Substitutions in a minibinder against an archaeal 6-pyruvoyl-tetrahydropterin synthase

The surface that the binder covers on this archaeal 6-pyruvoyl-tetrahydropterin synthase combines strands, loops and helices, with methionines and other nonpolar residues scattered among charged ones. The binder, 64 residues long, meets it mainly through four strands and their adjoining loops. All structures and binding effects described here are computed, and none has been measured.

The target sequence: MSTLEIDGGYAGIRFSACHFIPQHEKCSRLHGHSYIVRLRLEGEIGENGMIMDFVVLKKKLKEMIDEMDHAVLLPARSEIVKITAEEDSVLVDNCGKKYMFPRMDVRMLDVPTTTAEEMSKMMAEKLVNEIKIPENVRSLSVGLDEERGQTAWYTVVLQ

The starting binder: GNYKAIVYVQRFGNEIQAIIRYRKGNKYEVFTIKSKDYEELYEIIEEFLKKHGLEDDYQLIKLR

The two are predicted to dock like this:
Amino acid sequence: MSTLEIDGGYAGIRFSACHFIPQHEKCSRLHGHSYIVRLRLEGEIGENGMIMDFVVLKKKLKEMIDEMDHAVLLPARSEIVKITAEEDSVLVDNCGKKYMFPRMDVRMLDVPTTTAEEMSKMMAEKLVNEIKIPENVRSLSVGLDEERGQTAWYTVVLQ
Amino acid sequence: GNYKAIVYVQRFGNEIQAIIRYRKGNKYEVFTIKSKDYEELYEIIEEFLKKHGLEDDYQLIKLR
């Protein structure tokens, strides 16, 4: 069993975004992070001598994070955060805290909340569904740092 | 407005993603689709909304 890892801190796979976590003492206020994305694939070395091509993986990671970079991240599956729109704006009601954002500043995430744990899960599941992963790969994991030294990992088991 | 469904349309790499948040009974559910073709995406959205009786009670929001 071999491991292939991309450390976004060194590979430049990072994005800046802002969000809030409903019903949290401090994180319920709008705030931002410089997120670092990490990727691990575990599997056996294939006939071409690789687990999977780094170039393909880096390209897909960069495409995915570009969609979240410089955005307000909103949780589409939330039962607490109310999100609507008027003309050029997205209106947000977070437990009585009201915001108005330009449509172009908003990124909707298919998550119930924008915690690092839920975001890393969403990203891992998205990658597995979008990339043709070779049969020699047994798992794919996404790690997401909101701060240096703290990573939320999610693993998709493929075999 | 007070729509039973909201459709978010946004870029998704070289594709387009739709996230449909809609009322089903007393709860909300989310259905997510993507396509490389805008025409195909909007057809799927329309078919989904009709299937769920939402074709006259939704808001579509185009994002980045």

Each design is made from the best design so far, initially the starting binder, and is compared with it. Substitutions are always in the binder.

1. Does K62L, replacing a fourth-strand lysine that only grazes target Arg103, bring about stronger predicted binding? No, it matches the starting binder and is not kept. Leucine makes the same glancing contact, so this position probably sits too far toward the edge of the interface for the lost charge to matter.

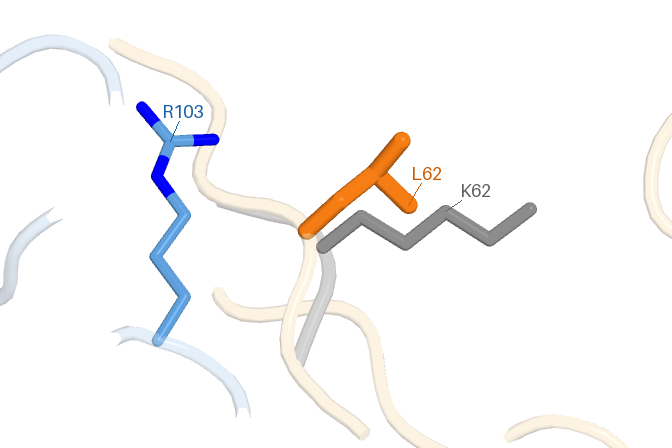
K62L beside target Arg103, with the old side chain gray, the new one orange and target residues blue. Throughout, dashed lines are the polar contacts of just the one model drawn; the text counts only contacts that most of the models share.

2. Binder Gln59, also in the fourth strand, rests against target Ala85 and hydrogen-bonds to its backbone. Does Q59E improve recognition of the target? No, predicted recognition worsens. Glutamate hardly reaches Ala85 and the hydrogen bond disappears. The likely reason is that glutamine's amide can donate a hydrogen bond to a backbone carbonyl, which a carboxylate cannot.

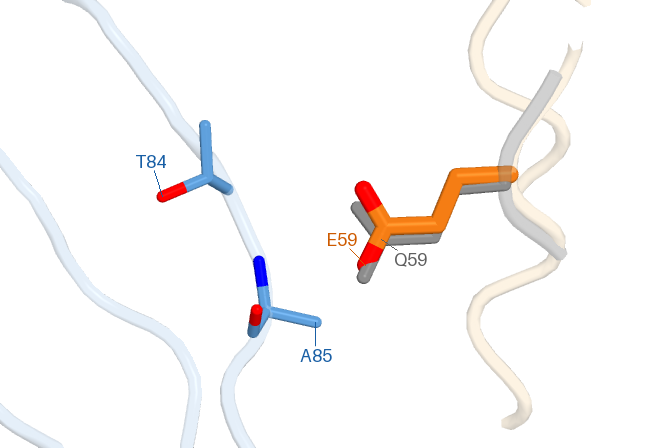
Q59E with target Thr84 and Ala85.

3. Binder Lys34, in the third strand, brushes target Glu130, while Ile61, in the fourth, lies against target Ala85. Are K34D and I61V tolerated without loss of affinity? Yes, and predicted affinity even improves, so both are carried forward. Asp34 forms a salt bridge with target Lys126, and Val61 touches both Ala85 and Arg103. Binder Phe12 gains target Met64 and Met68, and binder Gln10 a hydrogen bond to Arg107, though binder Ile6 leaves Thr84. The charge pairing plausibly helps, but neither substitution can be credited alone.

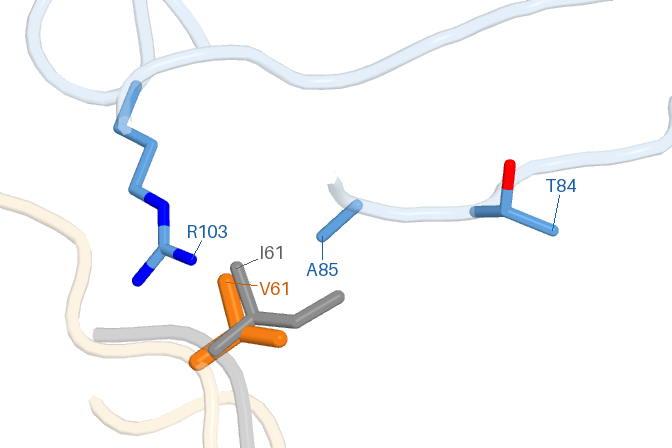
I61V with target Thr84, Ala85 and Arg103.

4. In the first strand, binder Gln10 lies against target Arg107 and Met108, hydrogen-bonding to the former and to the backbone of the latter. Second-strand Ile19 also contacts Met108. Do Q10W and I19M bring about stronger binding? No, predicted binding weakens greatly, and no reliable bound arrangement emerges. Tryptophan's bulky ring probably cannot reproduce glutamine's hydrogen bonding, although the methionine may share the blame.

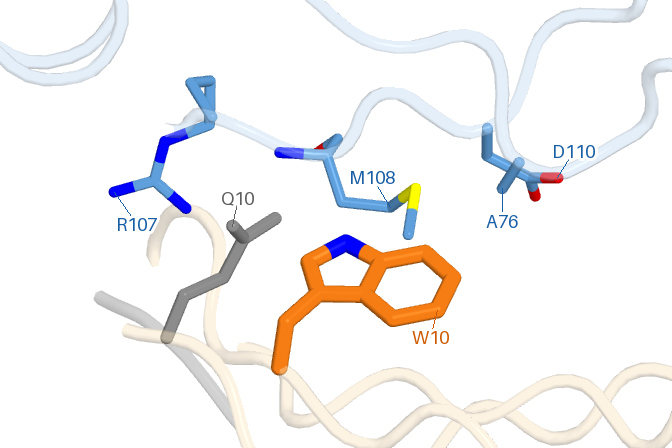
Q10W with target Ala76, Arg107, Met108 and Asp110.

5. Does Q10K alone, replacing that same link to target Arg107 and Met108, confer improved recognition? No, predicted recognition is far worse, and the binder's placement is again uncertain. Changing this one residue is therefore enough to upset the modelled complex. Lysine lacks the amide's ability both to donate and to accept hydrogen bonds, and its positive charge may be unwelcome beside Arg107.

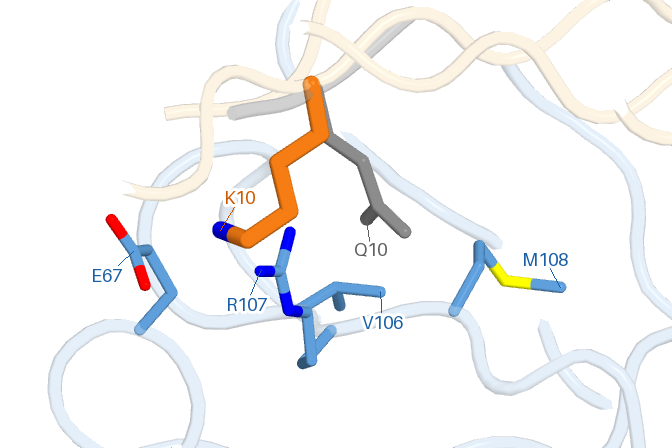
Q10K laid onto the earlier design's pose, with target Glu67, Val106, Arg107 and Met108.

6. Binder Glu15, in the second strand, pairs with target Lys126 but sits near the like-charged Glu130. Asp34 also pairs with Lys126, and the terminal Arg64 contacts target Met104 and hydrogen-bonds to the Asp66 backbone. Are E15P, D34E and R64F tolerated? Yes, with predicted affinity about unchanged, and they are not kept. Pro15 rests against Glu130, Glu34 preserves the salt bridge while approaching Glu130, and Phe64 only skims Met104. Binder Phe12 adds target Leu109 and Met122, so gains and losses may cancel.

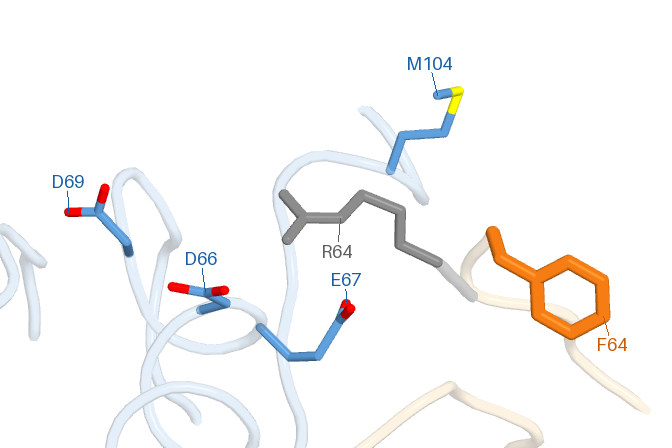
R64F with target Asp66, Glu67, Asp69 and Met104.

7. The backbone of binder Gly13, in a loop, hydrogen-bonds to target Glu67. Second-strand Arg21 bonds to the backbone of target Ala76 and Ser78, while third-strand Lys27 has no lasting contact. Do G13S, R21E and K27E strengthen binding? No, predicted binding is much weaker, with no trustworthy placement of the binder. Glutamate cannot donate arginine's hydrogen bonds, and serine may strain the turn, but the three effects cannot be separated.

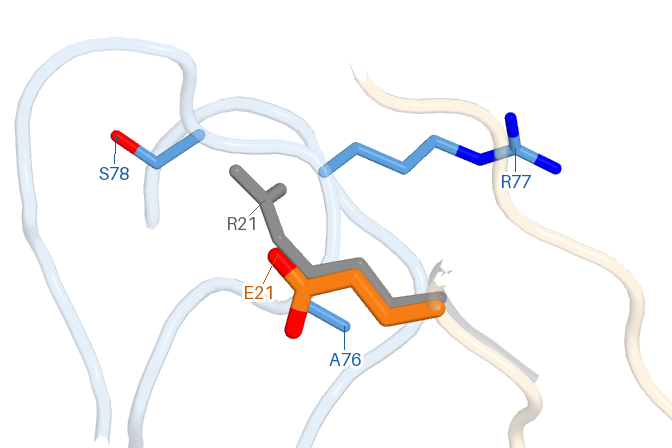
R21E with target Ala76, Arg77 and Ser78.

8. Does L63K, replacing a leucine in the binder's tail that lies against target Arg103 and Met108, confer improved recognition? No, predicted recognition is essentially unaffected, and the leucine stays. Lysine instead contacts Met104 and hydrogen-bonds to the Val106 backbone, while binder Val61 loses Ala85 and Arg103. The tail seems able to trade one set of contacts for another.

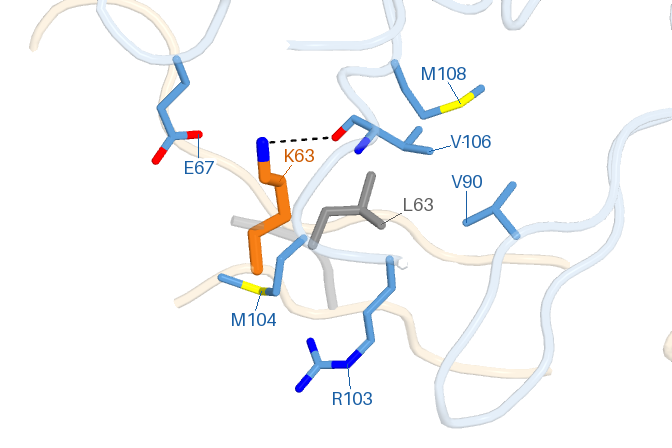
L63K with target Arg103, Met104, Val106 and Met108.

9. First-strand Arg11 of the binder lies against target Glu67 and bonds through its backbone to Arg107, while binder Arg64 touches target Met104 and the Asp66 backbone. Are R11E and R64N tolerated without loss of affinity? No, predicted affinity drops. Glu11 keeps the backbone bond but puts a negative charge beside Glu67, Asn64 makes only faint contacts, and binder Glu15 loses its salt bridge to Lys126. Repulsion at position 11 is a plausible cause, since Arg64 was replaced in design 6 without a net penalty.

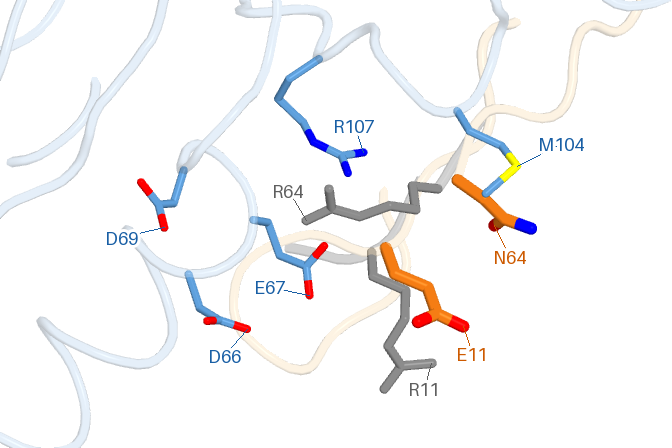
R64N and R11E with target Asp66, Glu67, Met104 and Arg107.

10. First-strand Ile6 of the binder just reaches target Ile83, Arg11 contacts Glu67 and Arg107, and Arg21 bonds to the backbone of the target's Ala76–Ser78 loop. Do I6M, R11L and R21L bring about stronger binding? No, predicted binding falls sharply. Met6 grazes Ala85 and Leu11 retains the arginine's contacts, but Leu21 gives up the loop for Met108. Those lost hydrogen bonds are the likeliest cause, though Leu11 also removes a positive charge near Glu67.

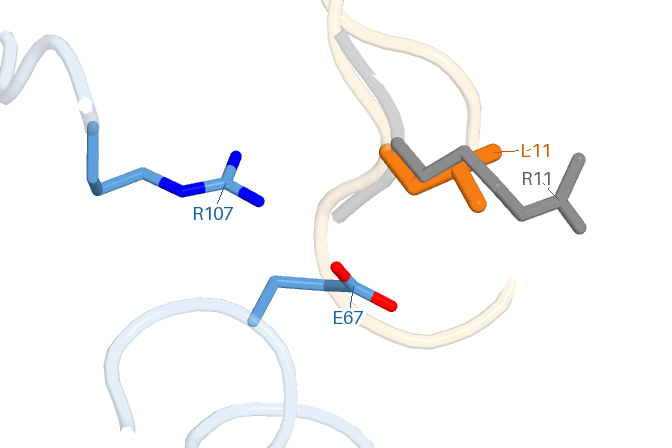
R11L with target Glu67 and Arg107.

11. Binder Gln17, in the second strand, lightly touches target Met108. Third-strand Val30 rests against target Arg77 and bonds to it through the backbone. Do Q17V and V30N improve recognition? No, predicted recognition worsens. Val17 brushes Lys126, and Asn30 gains a hydrogen bond to Asp110 but loses the backbone bond to Arg77. Binder Phe12 also leaves Met68, and the Glu15 salt bridge breaks. The new polar contact apparently does not repay these losses.

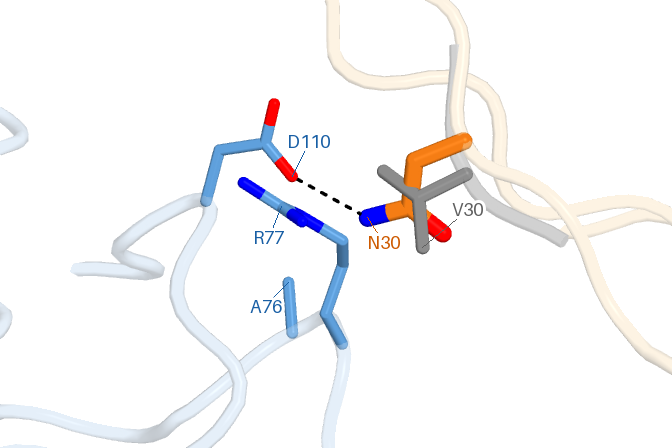
V30N with target Ala76, Arg77 and Asp110.

12. Is Y8F, replacing a first-strand tyrosine that lies against target Met108, tolerated without loss of affinity? Yes, and predicted affinity improves, making this the best design so far. Phe8 contacts both Ile83 and Met108. Binder Arg21 adds a hydrogen bond to the target Val81 backbone, and the backbone of binder Tyr28 bonds to target Glu79. Without its hydroxyl, the ring probably settles more easily between two nonpolar side chains.

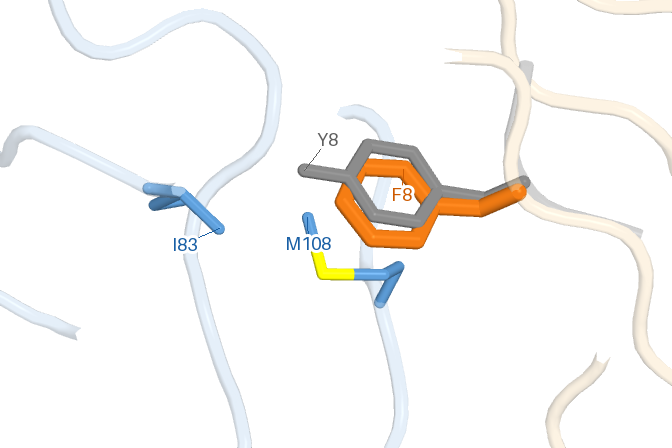
Y8F with target Ile83 and Met108.

13. Binder Arg21 now bonds to the backbone of target Ala76, Ser78 and Val81, Asn26 sits in a loop without a stable contact, and Asp34 pairs with target Lys126. Do R21Q, N26G and D34K strengthen binding? No, predicted binding weakens. Gln21 keeps only the bond to Ala76, Gly26 stays clear of the target, and Lys34 exchanges the salt bridge for a faint touch on Asn129. Binder Tyr28 also loses its bond to Glu79. The changes at 21 and 34 could each explain the decline.

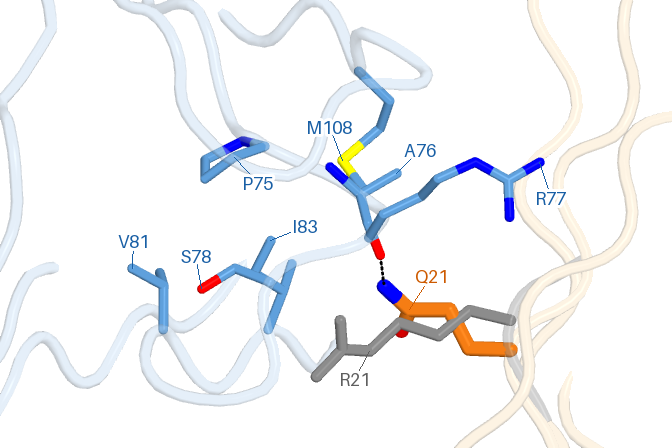
R21Q with target Ala76, Ser78, Val81 and their neighbors.

14. Does F12Y, adding a hydroxyl to the first-strand ring that contacts target Met64, Met68 and Lys126, confer improved recognition? No, predicted recognition is about the same, and phenylalanine stays. Tyr12 keeps Met64 and Lys126 but loses Met68, and binder Glu15 loses its salt bridge. The site appears to accept either ring, though the contacts do not show why these losses cost so little.

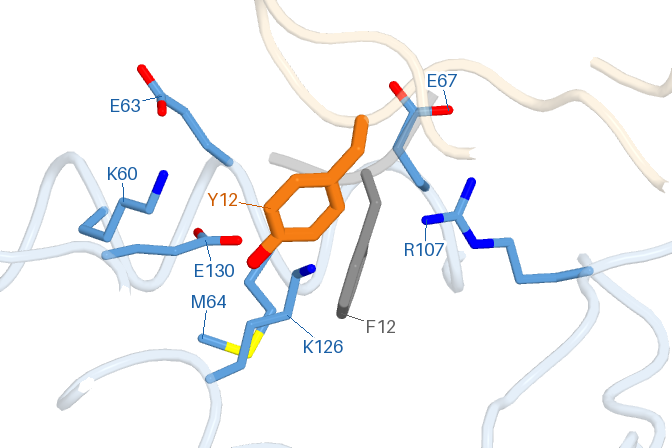
F12Y with target Met64, Glu67, Lys126, Glu130 and nearby residues.

15. Binder Gln10 still lies against target Arg107 and Met108 and bonds to the Met108 backbone. Is Q10R tolerated? No, much of the predicted affinity is lost, and the complex cannot be modelled with confidence. Like lysine, arginine would bring a positive charge near Arg107. Since tryptophan, lysine and arginine are all larger than glutamine, a close fit around the neutral amide is a likely common explanation.

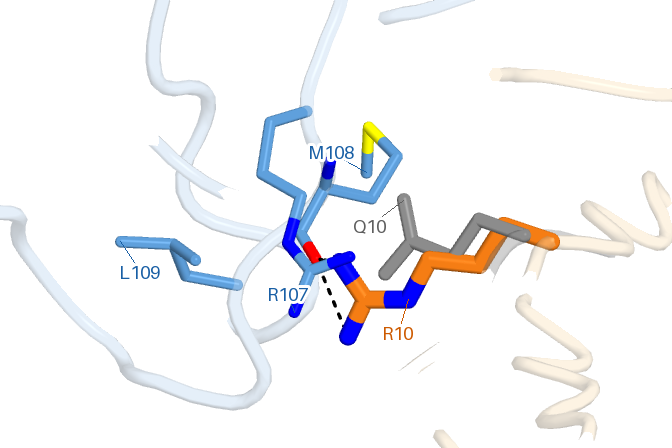
Q10R with target Arg107, Met108 and Leu109.

16. Binder Ile6 now contacts target Thr84, Arg21 holds the backbone of Ala76, Ser78 and Val81, and third-strand Tyr28 bonds through its backbone to Glu79. Do I6L, R21L and Y28P bring about stronger binding? No, predicted binding is far weaker, and the binder shifts position. Leu6 meets target His70 and Asp105, Leu21 meets Ser16 through Cys18 and His70, and Pro28 meets Arg14 through Ser16. Leucine has no side-chain donor and proline no backbone NH, so the hold on the target loop probably fails.

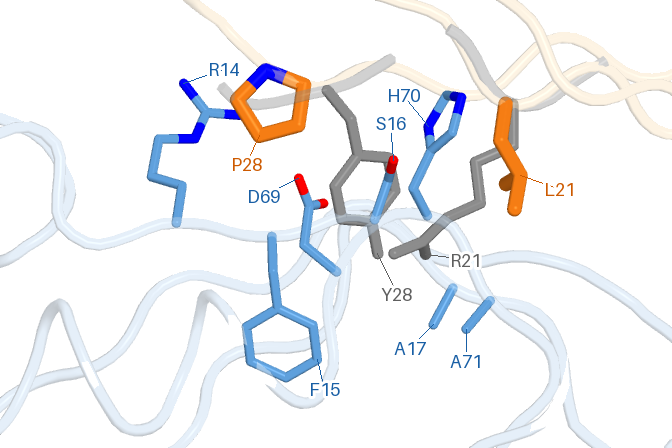
R21L and Y28P with target Arg14 through Ala17 and His70, the earlier binder being laid onto this design's pose.

17. Binder Ile6 contacts target Thr84, the backbone of loop residue Asn14 bonds to target Glu130, and Lys50, in the binder's helix, makes no persistent contact. Do I6L, N14G and K50R improve recognition? Yes, predicted recognition improves, and all three are kept. Leu6 lies against Ile83, Gly14 skims Glu63 and Glu67, and Arg50 stays off the target. Binder Phe12 gains Leu109 and Met122, and the Gly13 backbone bonds to target Lys60, although the Glu15 salt bridge goes. Glycine may let the turn seat better, but no substitution is isolated.

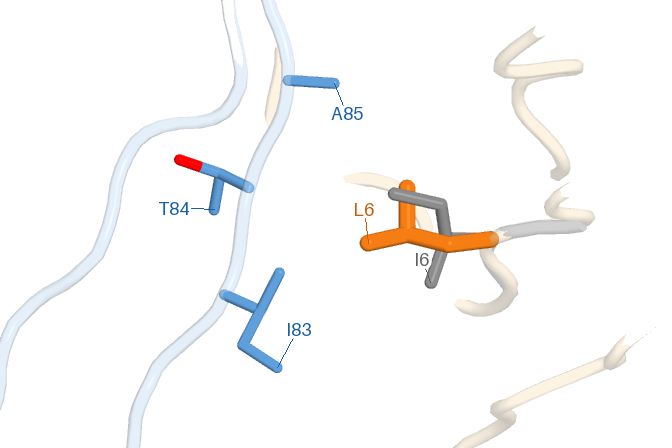
I6L with target Ile83, Thr84 and Ala85.

18. Binder Tyr28 rests against target Glu79 and bonds to it through the backbone, while Gln59 contacts target Ala85 and bonds to its backbone. Are Y28R and Q59V tolerated without loss of affinity? No, predicted affinity falls. Arg28 scarcely reaches Glu79 despite their opposite charges, and Val59 loses the target altogether. Either loss could matter, and design 2 already suggests that the amide at 59 contributes.

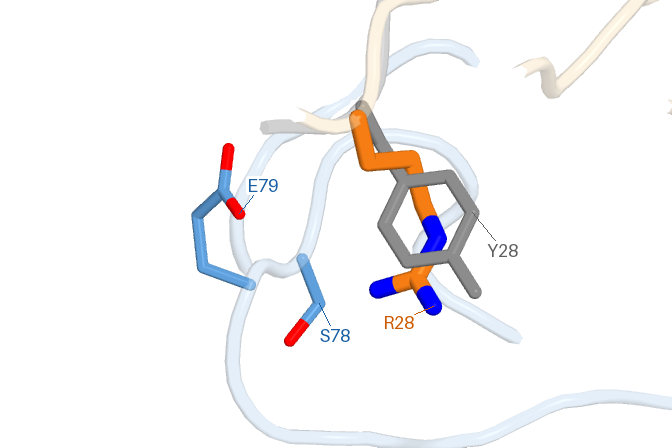
Y28R with target Ser78 and Glu79.

The best design overall is design 17, which carries I6L, Y8F, N14G, K34D, K50R and I61V. It is predicted to bind far better than the starting binder, with a confidently modelled interface.

Its sequence: GNYKALVFVQRFGGEIQAIIRYRKGNKYEVFTIDSKDYEELYEIIEEFLRKHGLEDDYQLVKLR

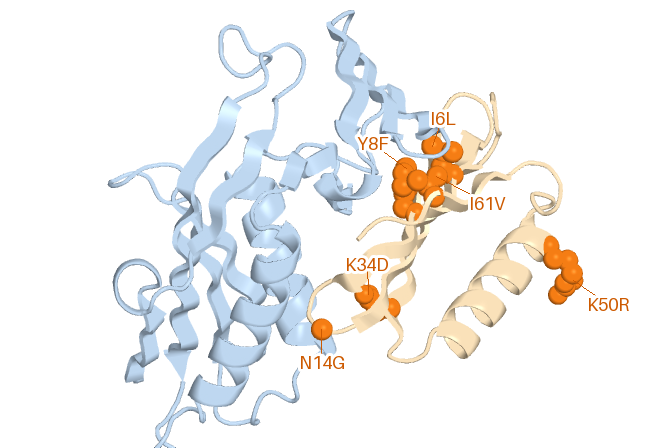
The whole final complex, with the target pale blue, the binder pale orange and side chains that differ from the start as orange spheres.

What does this target want from a binder? The predictions favor glutamine at binder position 10, bonded to target Arg107 and the Met108 backbone, and phenylalanine at 8, against target Ile83 and Met108. They also favor an aromatic ring at 12, where phenylalanine lies among target Met64, Met68, Leu109 and Met122, followed by a glycine-rich turn.

Around this center, they favor hydrogen-bond donors facing the target's backbone: arginine at 21 for Ala76, Ser78 and Val81, and glutamine at 59 for Ala85. An acidic residue at 34 suits target Lys126, and binder Tyr28 and Val30 cover the target loop from Ala76 to Glu79. The evidence for 21, 28, 30, 34 and the turn comes only from combined substitutions. Positions 62 and 63 look more forgiving.

The predictions argue against large or positive side chains at 10, acids at 11 or 59, proline at 28, and giving up the hydrogen bonds of Arg21.